Fitting a minibinder to a CarD-like domain

The starting design is a 79-residue minibinder of helices and strands, and in the prediction it finds no definite place to sit on its target. That target is a CarD-like/TRCF RNAP-interacting domain-containing protein from an Oscillospiraceae bacterium. All structures and effects on binding described here are computed by a model, with no laboratory measurement behind them.

Target sequence: MIISSKGGVFVYKIGEKIIYGQIGVCQVVDVCYKEFIKNKKQEYYILKPIFDENNKIYAPTTNSKIFMRSLISKKEAEDLIIKIPSIIEKTADLQESTKEEYIEKINNHTLENLVELTAFIYTKKKIICKDKKRLNNIDEKYMKIGENLLFGELAAVLDIPLCDVQKYIESRLKK

Starting design: QEEEEKRKAAVRLMKKFLGKEEAKEFLKKYKAYMFKSKENGDEVFVFGDKDSGDYAYVFEGKDKDKKSLKKFLKKALNQ

The two are predicted to dock like this:
Amino acid sequence: MIISSKGGVFVYKIGEKIIYGQIGVCQVVDVCYKEFIKNKKQEYYILKPIFDENNKIYAPTTNSKIFMRSLISKKEAEDLIIKIPSIIEKTADLQESTKEEYIEKINNHTLENLVELTAFIYTKKKIICKDKKRLNNIDEKYMKIGENLLFGELAAVLDIPLCDVQKYIESRLKK
Amino acid sequence: QEEEEKRKAAVRLMKKFLGKEEAKEFLKKYKAYMFKSKENGDEVFVFGDKDSGDYAYVFEGKDKDKKSLKKFLKKALNQ
């Protein structure tokens, strides 16, 4: 269902899956008009995170302070997957990254930055494992965040289970 | 008075789940309130822009423990 009007516009339609900050993929299940604060009735999307459906989020339809966007297209997801080897190759020479650099890539909210982040940490992990060392806690944390956001969106776009995303990527890259 | 109790509850929760420094940084930008919904008893966490007074985001969770709210706070607040 699509509801849009100029001047009071619903950017996202009911049923649409979107990215909502670091929560990741949510589905717009309704739009409502509610007074959570005395004398301040306001219009909200009702969002449900698709990987944690027990929770409801009310997100303002206008002037949101948390990032929102539509999911990328299936074509864009396939094009991104094809680029993964070249992104990994470009990260081979990278210097040690700071926590702030990881945060910056995540808050850019693009899958290309998430691939860059996860590829960098994955490459670092491979080098360190040759010396029988392990990733520090910061690297592990941001690897998990990046993977969850990346794989979560790809799963939703490709309409496959989250646990199948890695196999899908590997199968596509063999071609 | 009632509003102050809701504010104190939100601050205590943020300090518990995010730590003092992250809670302090959040409260520089936002006001926050926490209360139980009269309709169904669910925990409601509300926050909004400190300057405008507009509320930007509301979380409503049904979990008996606060794991879902903690996860929301950590993800929604940029950290």

Each candidate is made from the best design so far, called the template, and compared with it. Edits always refer to the binder.

The first candidate is E60Y+K75Q, changing a glutamate in the third strand and a lysine in the third helix, neither with an assignable partner. The prediction is essentially unchanged, and the template stays. The candidate does find a seat, with its Tyr60 against the target's Lys56 and Tyr58, and its Gln75 hydrogen-bonding to the target's Gln22, but these contacts bring no clear advantage.

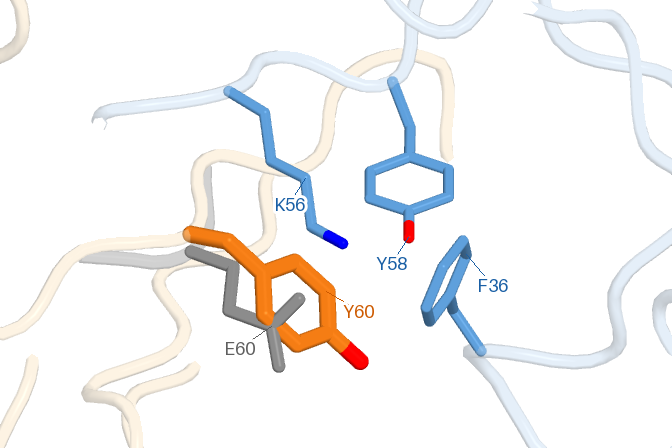
E60Y near the target's Phe36, Lys56 and Tyr58, with the old side chain gray, the new one orange and target residues blue. Throughout, dashed lines are the polar contacts of just the one model drawn; the description keeps to bonds found in a majority of the models.

F47Q+A56E puts polar side chains into the second and third strands, where the old residues have no defined target contacts. It comes out behind in the prediction and is dropped. The binder still lacks a settled position, so no contact explains the loss.

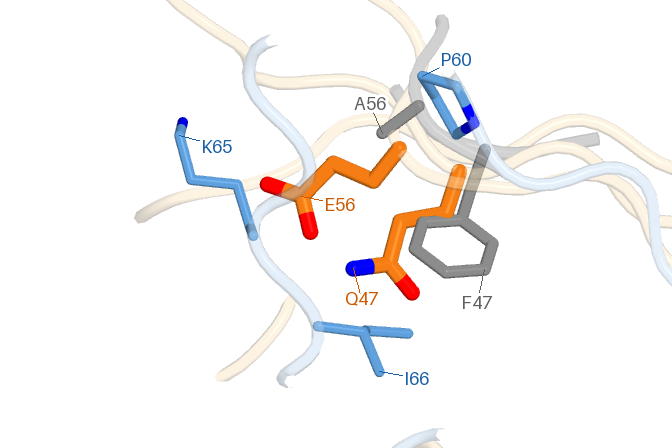
F47Q+A56E with the target's Pro60, Lys65 and Ile66.

K75I replaces the helical lysine, still without a known partner, with a branched hydrocarbon. The result is a predicted gain, and this becomes the template. The binder now docks, with Ile75 against the target's Gln22 and Ile23. A compact nonpolar group probably covers this patch more readily than a flexible, charged one.

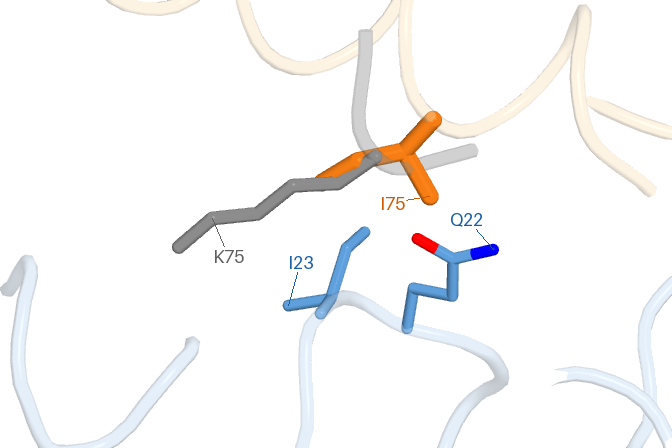
K75I beside the target's Gln22 and Ile23.

D49W+V58M+E60D changes three strand residues. Asp49 touches the target's Lys65. Val58 lies against the target's Phe36, Tyr44 and Tyr58, pairing backbones with the last. Glu60 pairs backbones with the target's Lys56, forms a salt bridge to it and hydrogen-bonds to Tyr58. The predicted loss is large, and the edits are discarded. No reliable docking remains. Disturbing the paired strand is a plausible cause, though no single edit can be blamed.

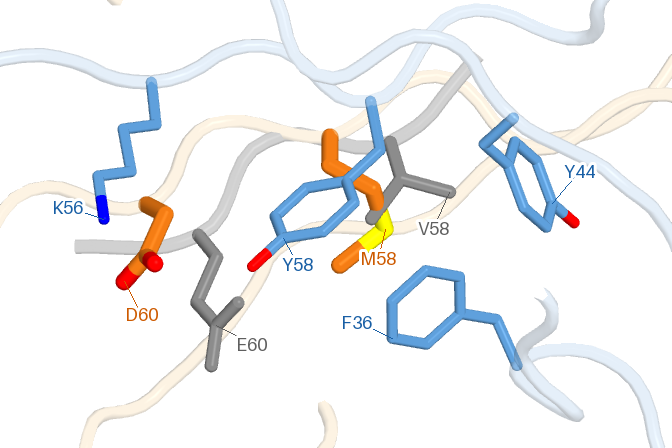
V58M+E60D among the target's Phe36, Tyr44, Lys56 and Tyr58.

E60L+F72V alters the same glutamate along with Phe72, a third-helix residue resting on the target's Tyr20, Ile23 and Ile57. This candidate falls far behind in the prediction and is set aside. Again the binder has no stable placement. Leucine cannot make the glutamate's polar bonds, and valine is much smaller than the ring it replaces, so either could be responsible.

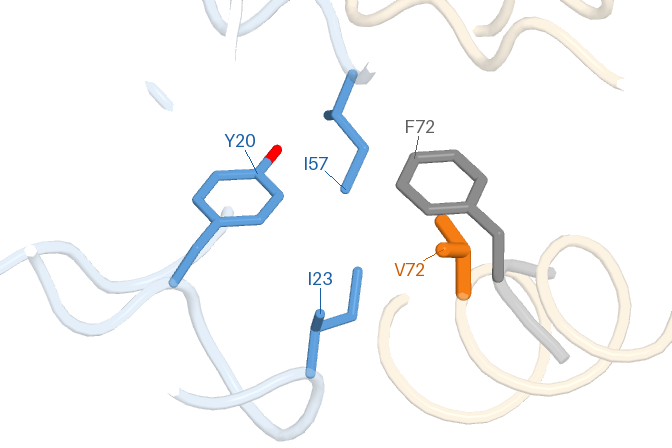
F72V with the target's Tyr20, Ile23 and Ile57.

F72Y adds only a hydroxyl to that ring. The edit is predicted to be harmless, but offers no reason to replace the template. Tyr72 keeps the target's Ile23 and Ile57 and leaves Tyr20, while the binder's Tyr57 loses the target's Ser64 and Lys65. The ring appears to preserve enough packing, and the hydroxyl finds no target partner.

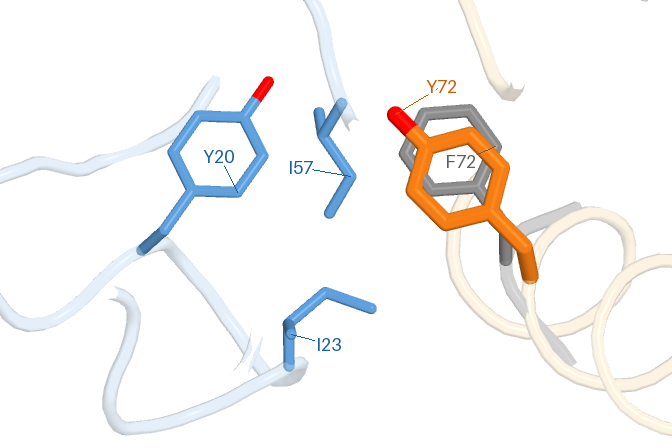
F72Y with the target's Tyr20, Ile23 and Ile57.

In Y55P+V58I, the loop residue Tyr55 touches the target's Ile37 and makes a backbone hydrogen bond to Gln42, while Val58 sits on the target's Phe36, Tyr44 and Tyr58. A large predicted gain makes this the template. Pro55 nestles among the target's Ile37, Gln42, Tyr44 and Pro60, and Ile58 keeps the valine's partners and backbone pairing, although the binder's Tyr57 gives up some contacts. Proline may stiffen the approach to the strand, and isoleucine may fill the aromatic patch better. Their shares cannot be separated.

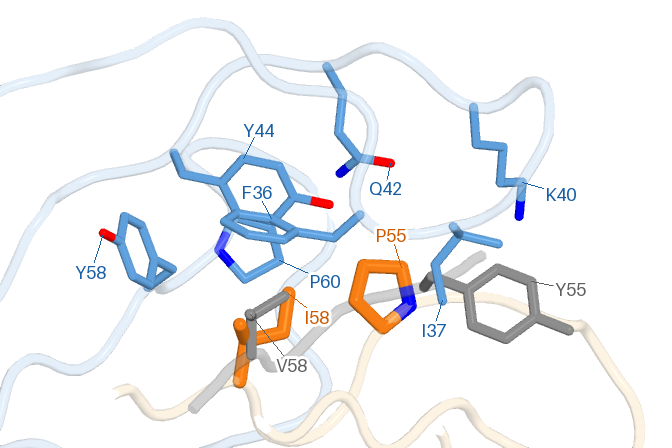
Y55P+V58I among the target's Phe36, Ile37, Lys40, Gln42, Tyr44, Tyr58 and Pro60.

V46A+F59P changes Val46, which meets the target's Phe36 from the second strand, and Phe59, which only grazes the target's Lys56 and Ile57. The pair is predicted to be very harmful and is rejected. Ala46 loses contact, Pro59 touches the target's Tyr58, and the binder shifts, taking Pro55 out of most of its niche. Proline lacks a backbone NH and fits poorly within a sheet, so it may distort the strand, while alanine removes packing.

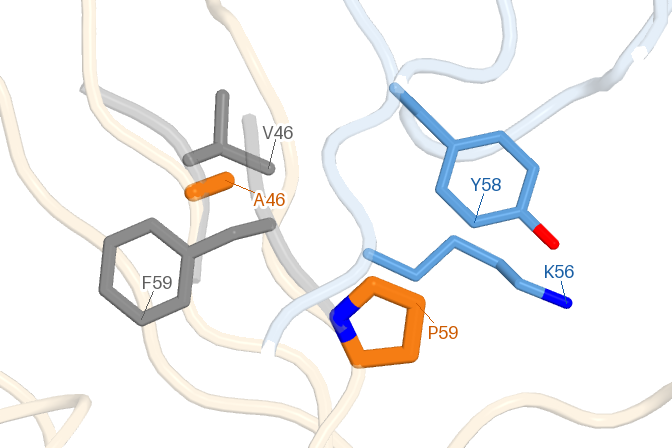
V46A+F59P near the target's Lys56 and Tyr58, with the old binder overlaid on the new pose.

F35I+A56W+K62T involves Phe35 and Lys62, which brush the target's Phe36 and Asn54 respectively, and Ala56, whose backbone hydrogen-bonds to the target's Tyr20. The prediction shows a heavy loss, so the template stands. Ile35 meets the target's Phe36 and Trp56 reaches Ile37 and Gln42, but the binder moves, and Val46 and Pro55 lose those same partners. The bulky tryptophan may be displacing packing that already worked.

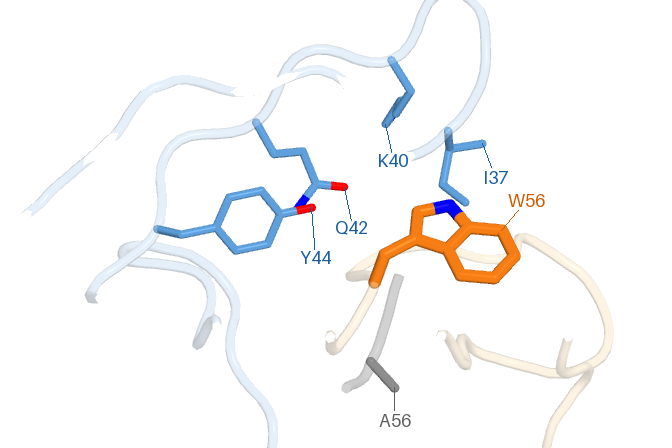
A56W near the target's Ile37, Lys40, Gln42 and Tyr44, with the old binder overlaid on the new pose.

P55T+Y57W+Q79Y changes the proline in its niche, Tyr57 on the target's Tyr20, Ile23 and Ile66, and the terminal Gln79 on Ile66. It comes out far behind in the prediction and goes no further. Thr55 merely skims the target's Pro60, Trp57 retains only Tyr20, and Tyr79 stays on Ile66. The emptied proline niche is a likely contributor, although the edits are not tested apart.

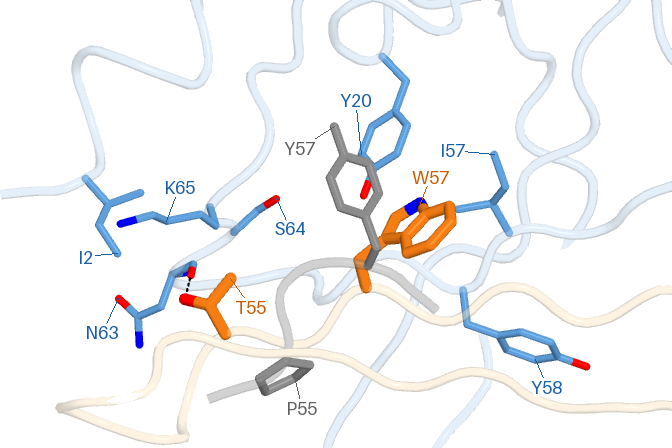
P55T+Y57W with the target's Ile2, Tyr20, Ile57, Tyr58, Asn63, Ser64 and Lys65.

E39T+I75M replaces a loop glutamate salt-bridged to the target's Lys34 and the isoleucine on the target's Gln22 and Ile23. The two designs are about level in the prediction, and the template is retained. The salt bridge disappears, while Met75 extends to the target's Gly21 and Ile66. The binder shifts and Pro55 loses part of its packing, so gains and losses may cancel.

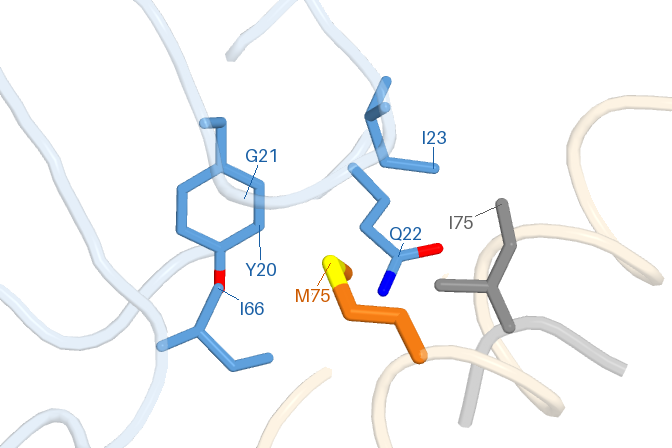
I75M with the target's Tyr20, Gly21, Gln22, Ile23 and Ile66.

V46A+G61I revisits the valine on the target's Phe36 and adds a side chain at Gly61, which scarcely meets the target's Asn55. A predicted loss rules it out. Ile61 gains no real contact, Ala46 falls short of the target, and Pro55 again loses most of its partners. Both candidates with Ala46 show this slippage, suggesting that the valine helps seat the sheet, though neither isolates it.

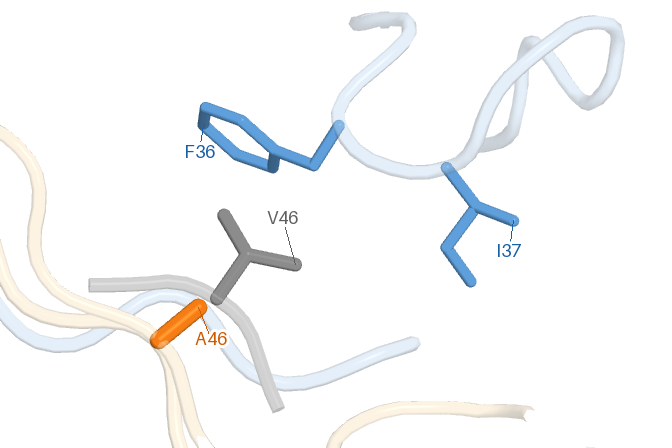
V46A near the target's Phe36 and Ile37.

E3D+K62M+I75Y alters Glu3, salt-bridged to the target's Lys38 from the first helix, the lightly engaged Lys62, and Ile75 on the target's Gln22 and Ile23. The combination is predicted to be harmful and is not kept. Asp3 loses the bridge and Met62 makes little contact. Tyr75 reaches the target's Gly21 and Ile66 and hydrogen-bonds to His109, but leaves Ile23. Wider reach may be poor compensation for that nonpolar contact.

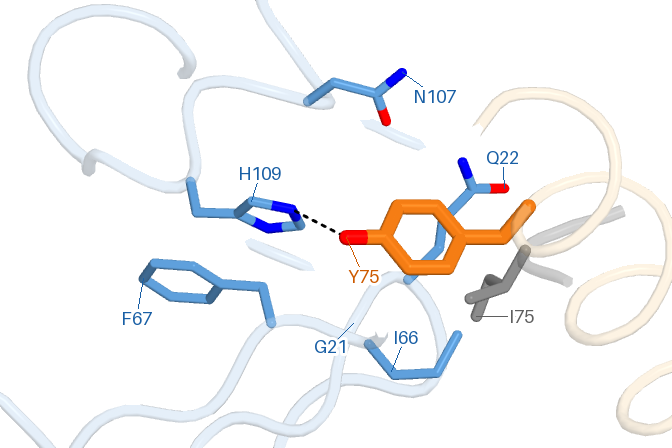
I75Y with the target's Gly21, Gln22, Ile66, Phe67, Asn107 and His109, the old binder overlaid on the new pose.

Y57W+Q79E enlarges the ring lying on the target's Tyr20, Ile23 and Ile66, and changes the terminal glutamine beside Ile66. This candidate comes out ahead in the prediction and becomes the template. Trp57 keeps all of the tyrosine's partners, while Glu79 moves to the target's Gly21 and Gln22, hydrogen-bonding to the latter's backbone. The broader ring and the terminal bond could each help. Since tryptophan lost contacts alongside Thr55 and Tyr79, its fit seems to depend on its surroundings.

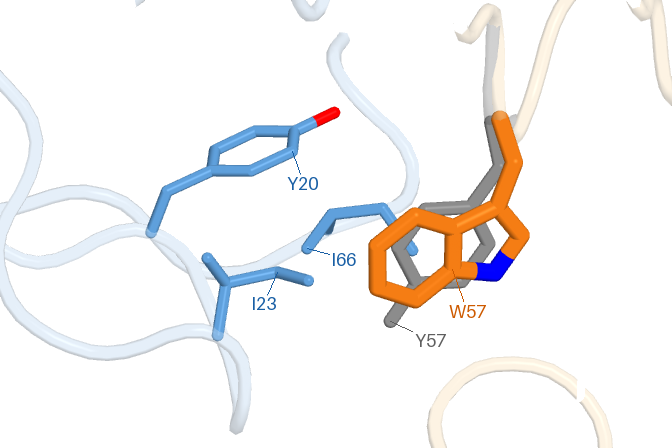
Y57W against the target's Tyr20, Ile23 and Ile66.

K31I+P55L+W57Y changes Lys31, which has no lasting target contact, together with the proline in its niche and the newly placed tryptophan. The predicted loss is severe, and the template stays. The binder no longer docks convincingly. Tyr57 supported docking in earlier templates, so suspicion falls more on losing the proline, with Ile31 an unknown.

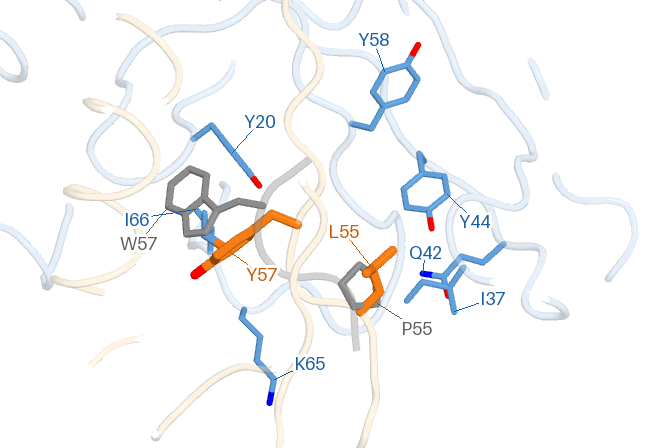
P55L+W57Y with the target's Tyr20, Ile37, Gln42, Tyr44, Tyr58, Lys65 and Ile66.

E2T+E43D+F72Y changes two glutamates that make no steady contact with the target, plus Phe72, which now touches only the target's Ile23. The set is predicted to be helpful and is carried forward. Thr2 and Asp43 remain unengaged, while Tyr72 keeps Ile23, adds the target's Asn55 and hydrogen-bonds to its Asp52. F72Y alone made no difference earlier, so the intervening edits may have brought the hydroxyl within reach of a partner. Indirect effects of the other two edits remain possible.

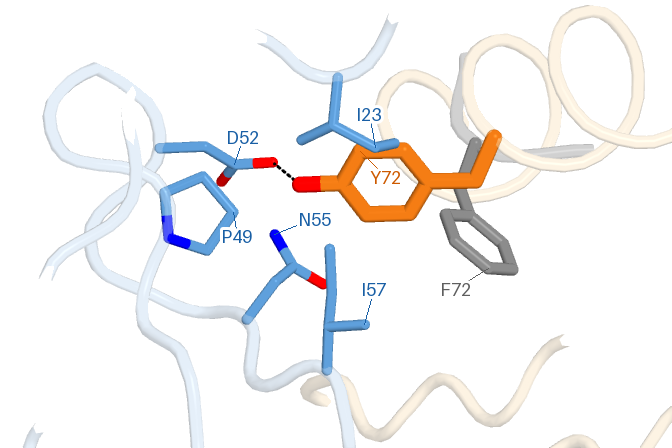
F72Y with the target's Ile23, Pro49, Asp52, Asn55 and Ile57.

W57Y+Y72F+I75T alters the three residues gathered around the target's Ile23. Trp57 also covers the target's Tyr20 and Ile66, Tyr72 engages Asp52 and Asn55, and Ile75 touches Gln22. The candidate finishes behind in the prediction and is not adopted. Tyr57 and Thr75 keep the same partners with smaller side chains, but Phe72 loses the hydrogen bond and only grazes Ile23. Thinner packing probably outweighs new hydrogen bonds from the binder's Asn78 to the target's Gln22 and Lys141.

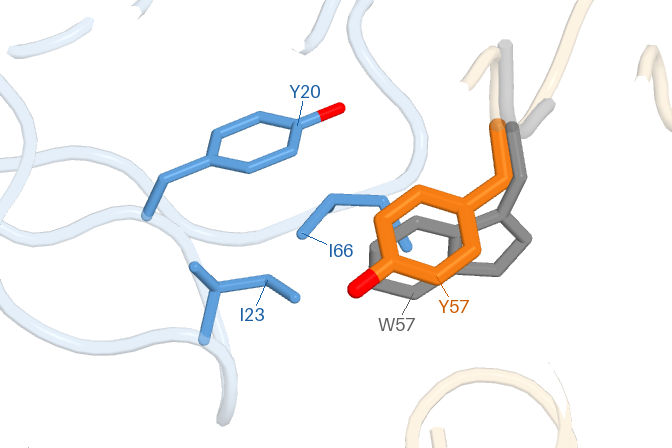
W57Y against the target's Tyr20, Ile23 and Ile66.

The best design overall carries E2T+E43D+Y55P+Y57W+V58I+F72Y+K75I+Q79E. It is far ahead of the start in the prediction and has a well-defined modelled interface.

Final design: QTEEEKRKAAVRLMKKFLGKEEAKEFLKKYKAYMFKSKENGDDVFVFGDKDSGDPAWIFEGKDKDKKSLKKYLKIALNE

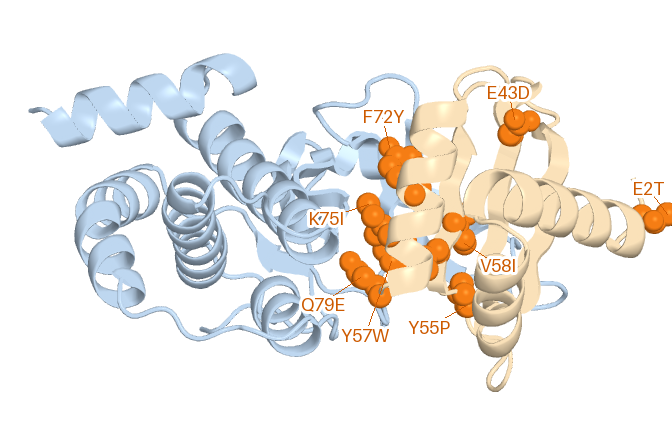
The whole final complex, with the target pale blue, the binder pale orange and side chains that differ from the start as orange spheres.

For this target, the predictions favor a binder strand that pairs with the backbone at the target's Lys56 and Tyr58, with nonpolar packing on both sides. On one side, the binder's Ile58, Val44 and Val46 cover the target's Phe36, and Pro55 fills the niche by Ile37, Gln42, Tyr44 and Pro60. On the other, the target's Ile23 is enclosed by a broad aromatic ring at binder position 57, a tyrosine at 72 that can also reach the target's Asp52, and a medium-sized nonpolar residue at 75, where isoleucine is the only edit to show a gain on its own.

Polar contacts line the rim of the favored design. The binder's Glu60 hydrogen-bonds to the target's Tyr58, Ser68 to Asp52 and Asn55, and Glu79 to the backbone of Gln22, while Glu39 and Asp54 form salt bridges with the target's Lys34 and Lys40. The binder's Asp65 sits near the like-charged Asp52 of the target, an untested weak point.

The predictions argue against replacing the binder's Pro55, putting proline within the pairing strand, shrinking residues 46 or 72, or adding bulk at 56 or 75. These cautions come from combined edits and are provisional. Extra contacts are a poor guide when they come at the cost of the packing around the target's Phe36, Tyr44 and Ile23.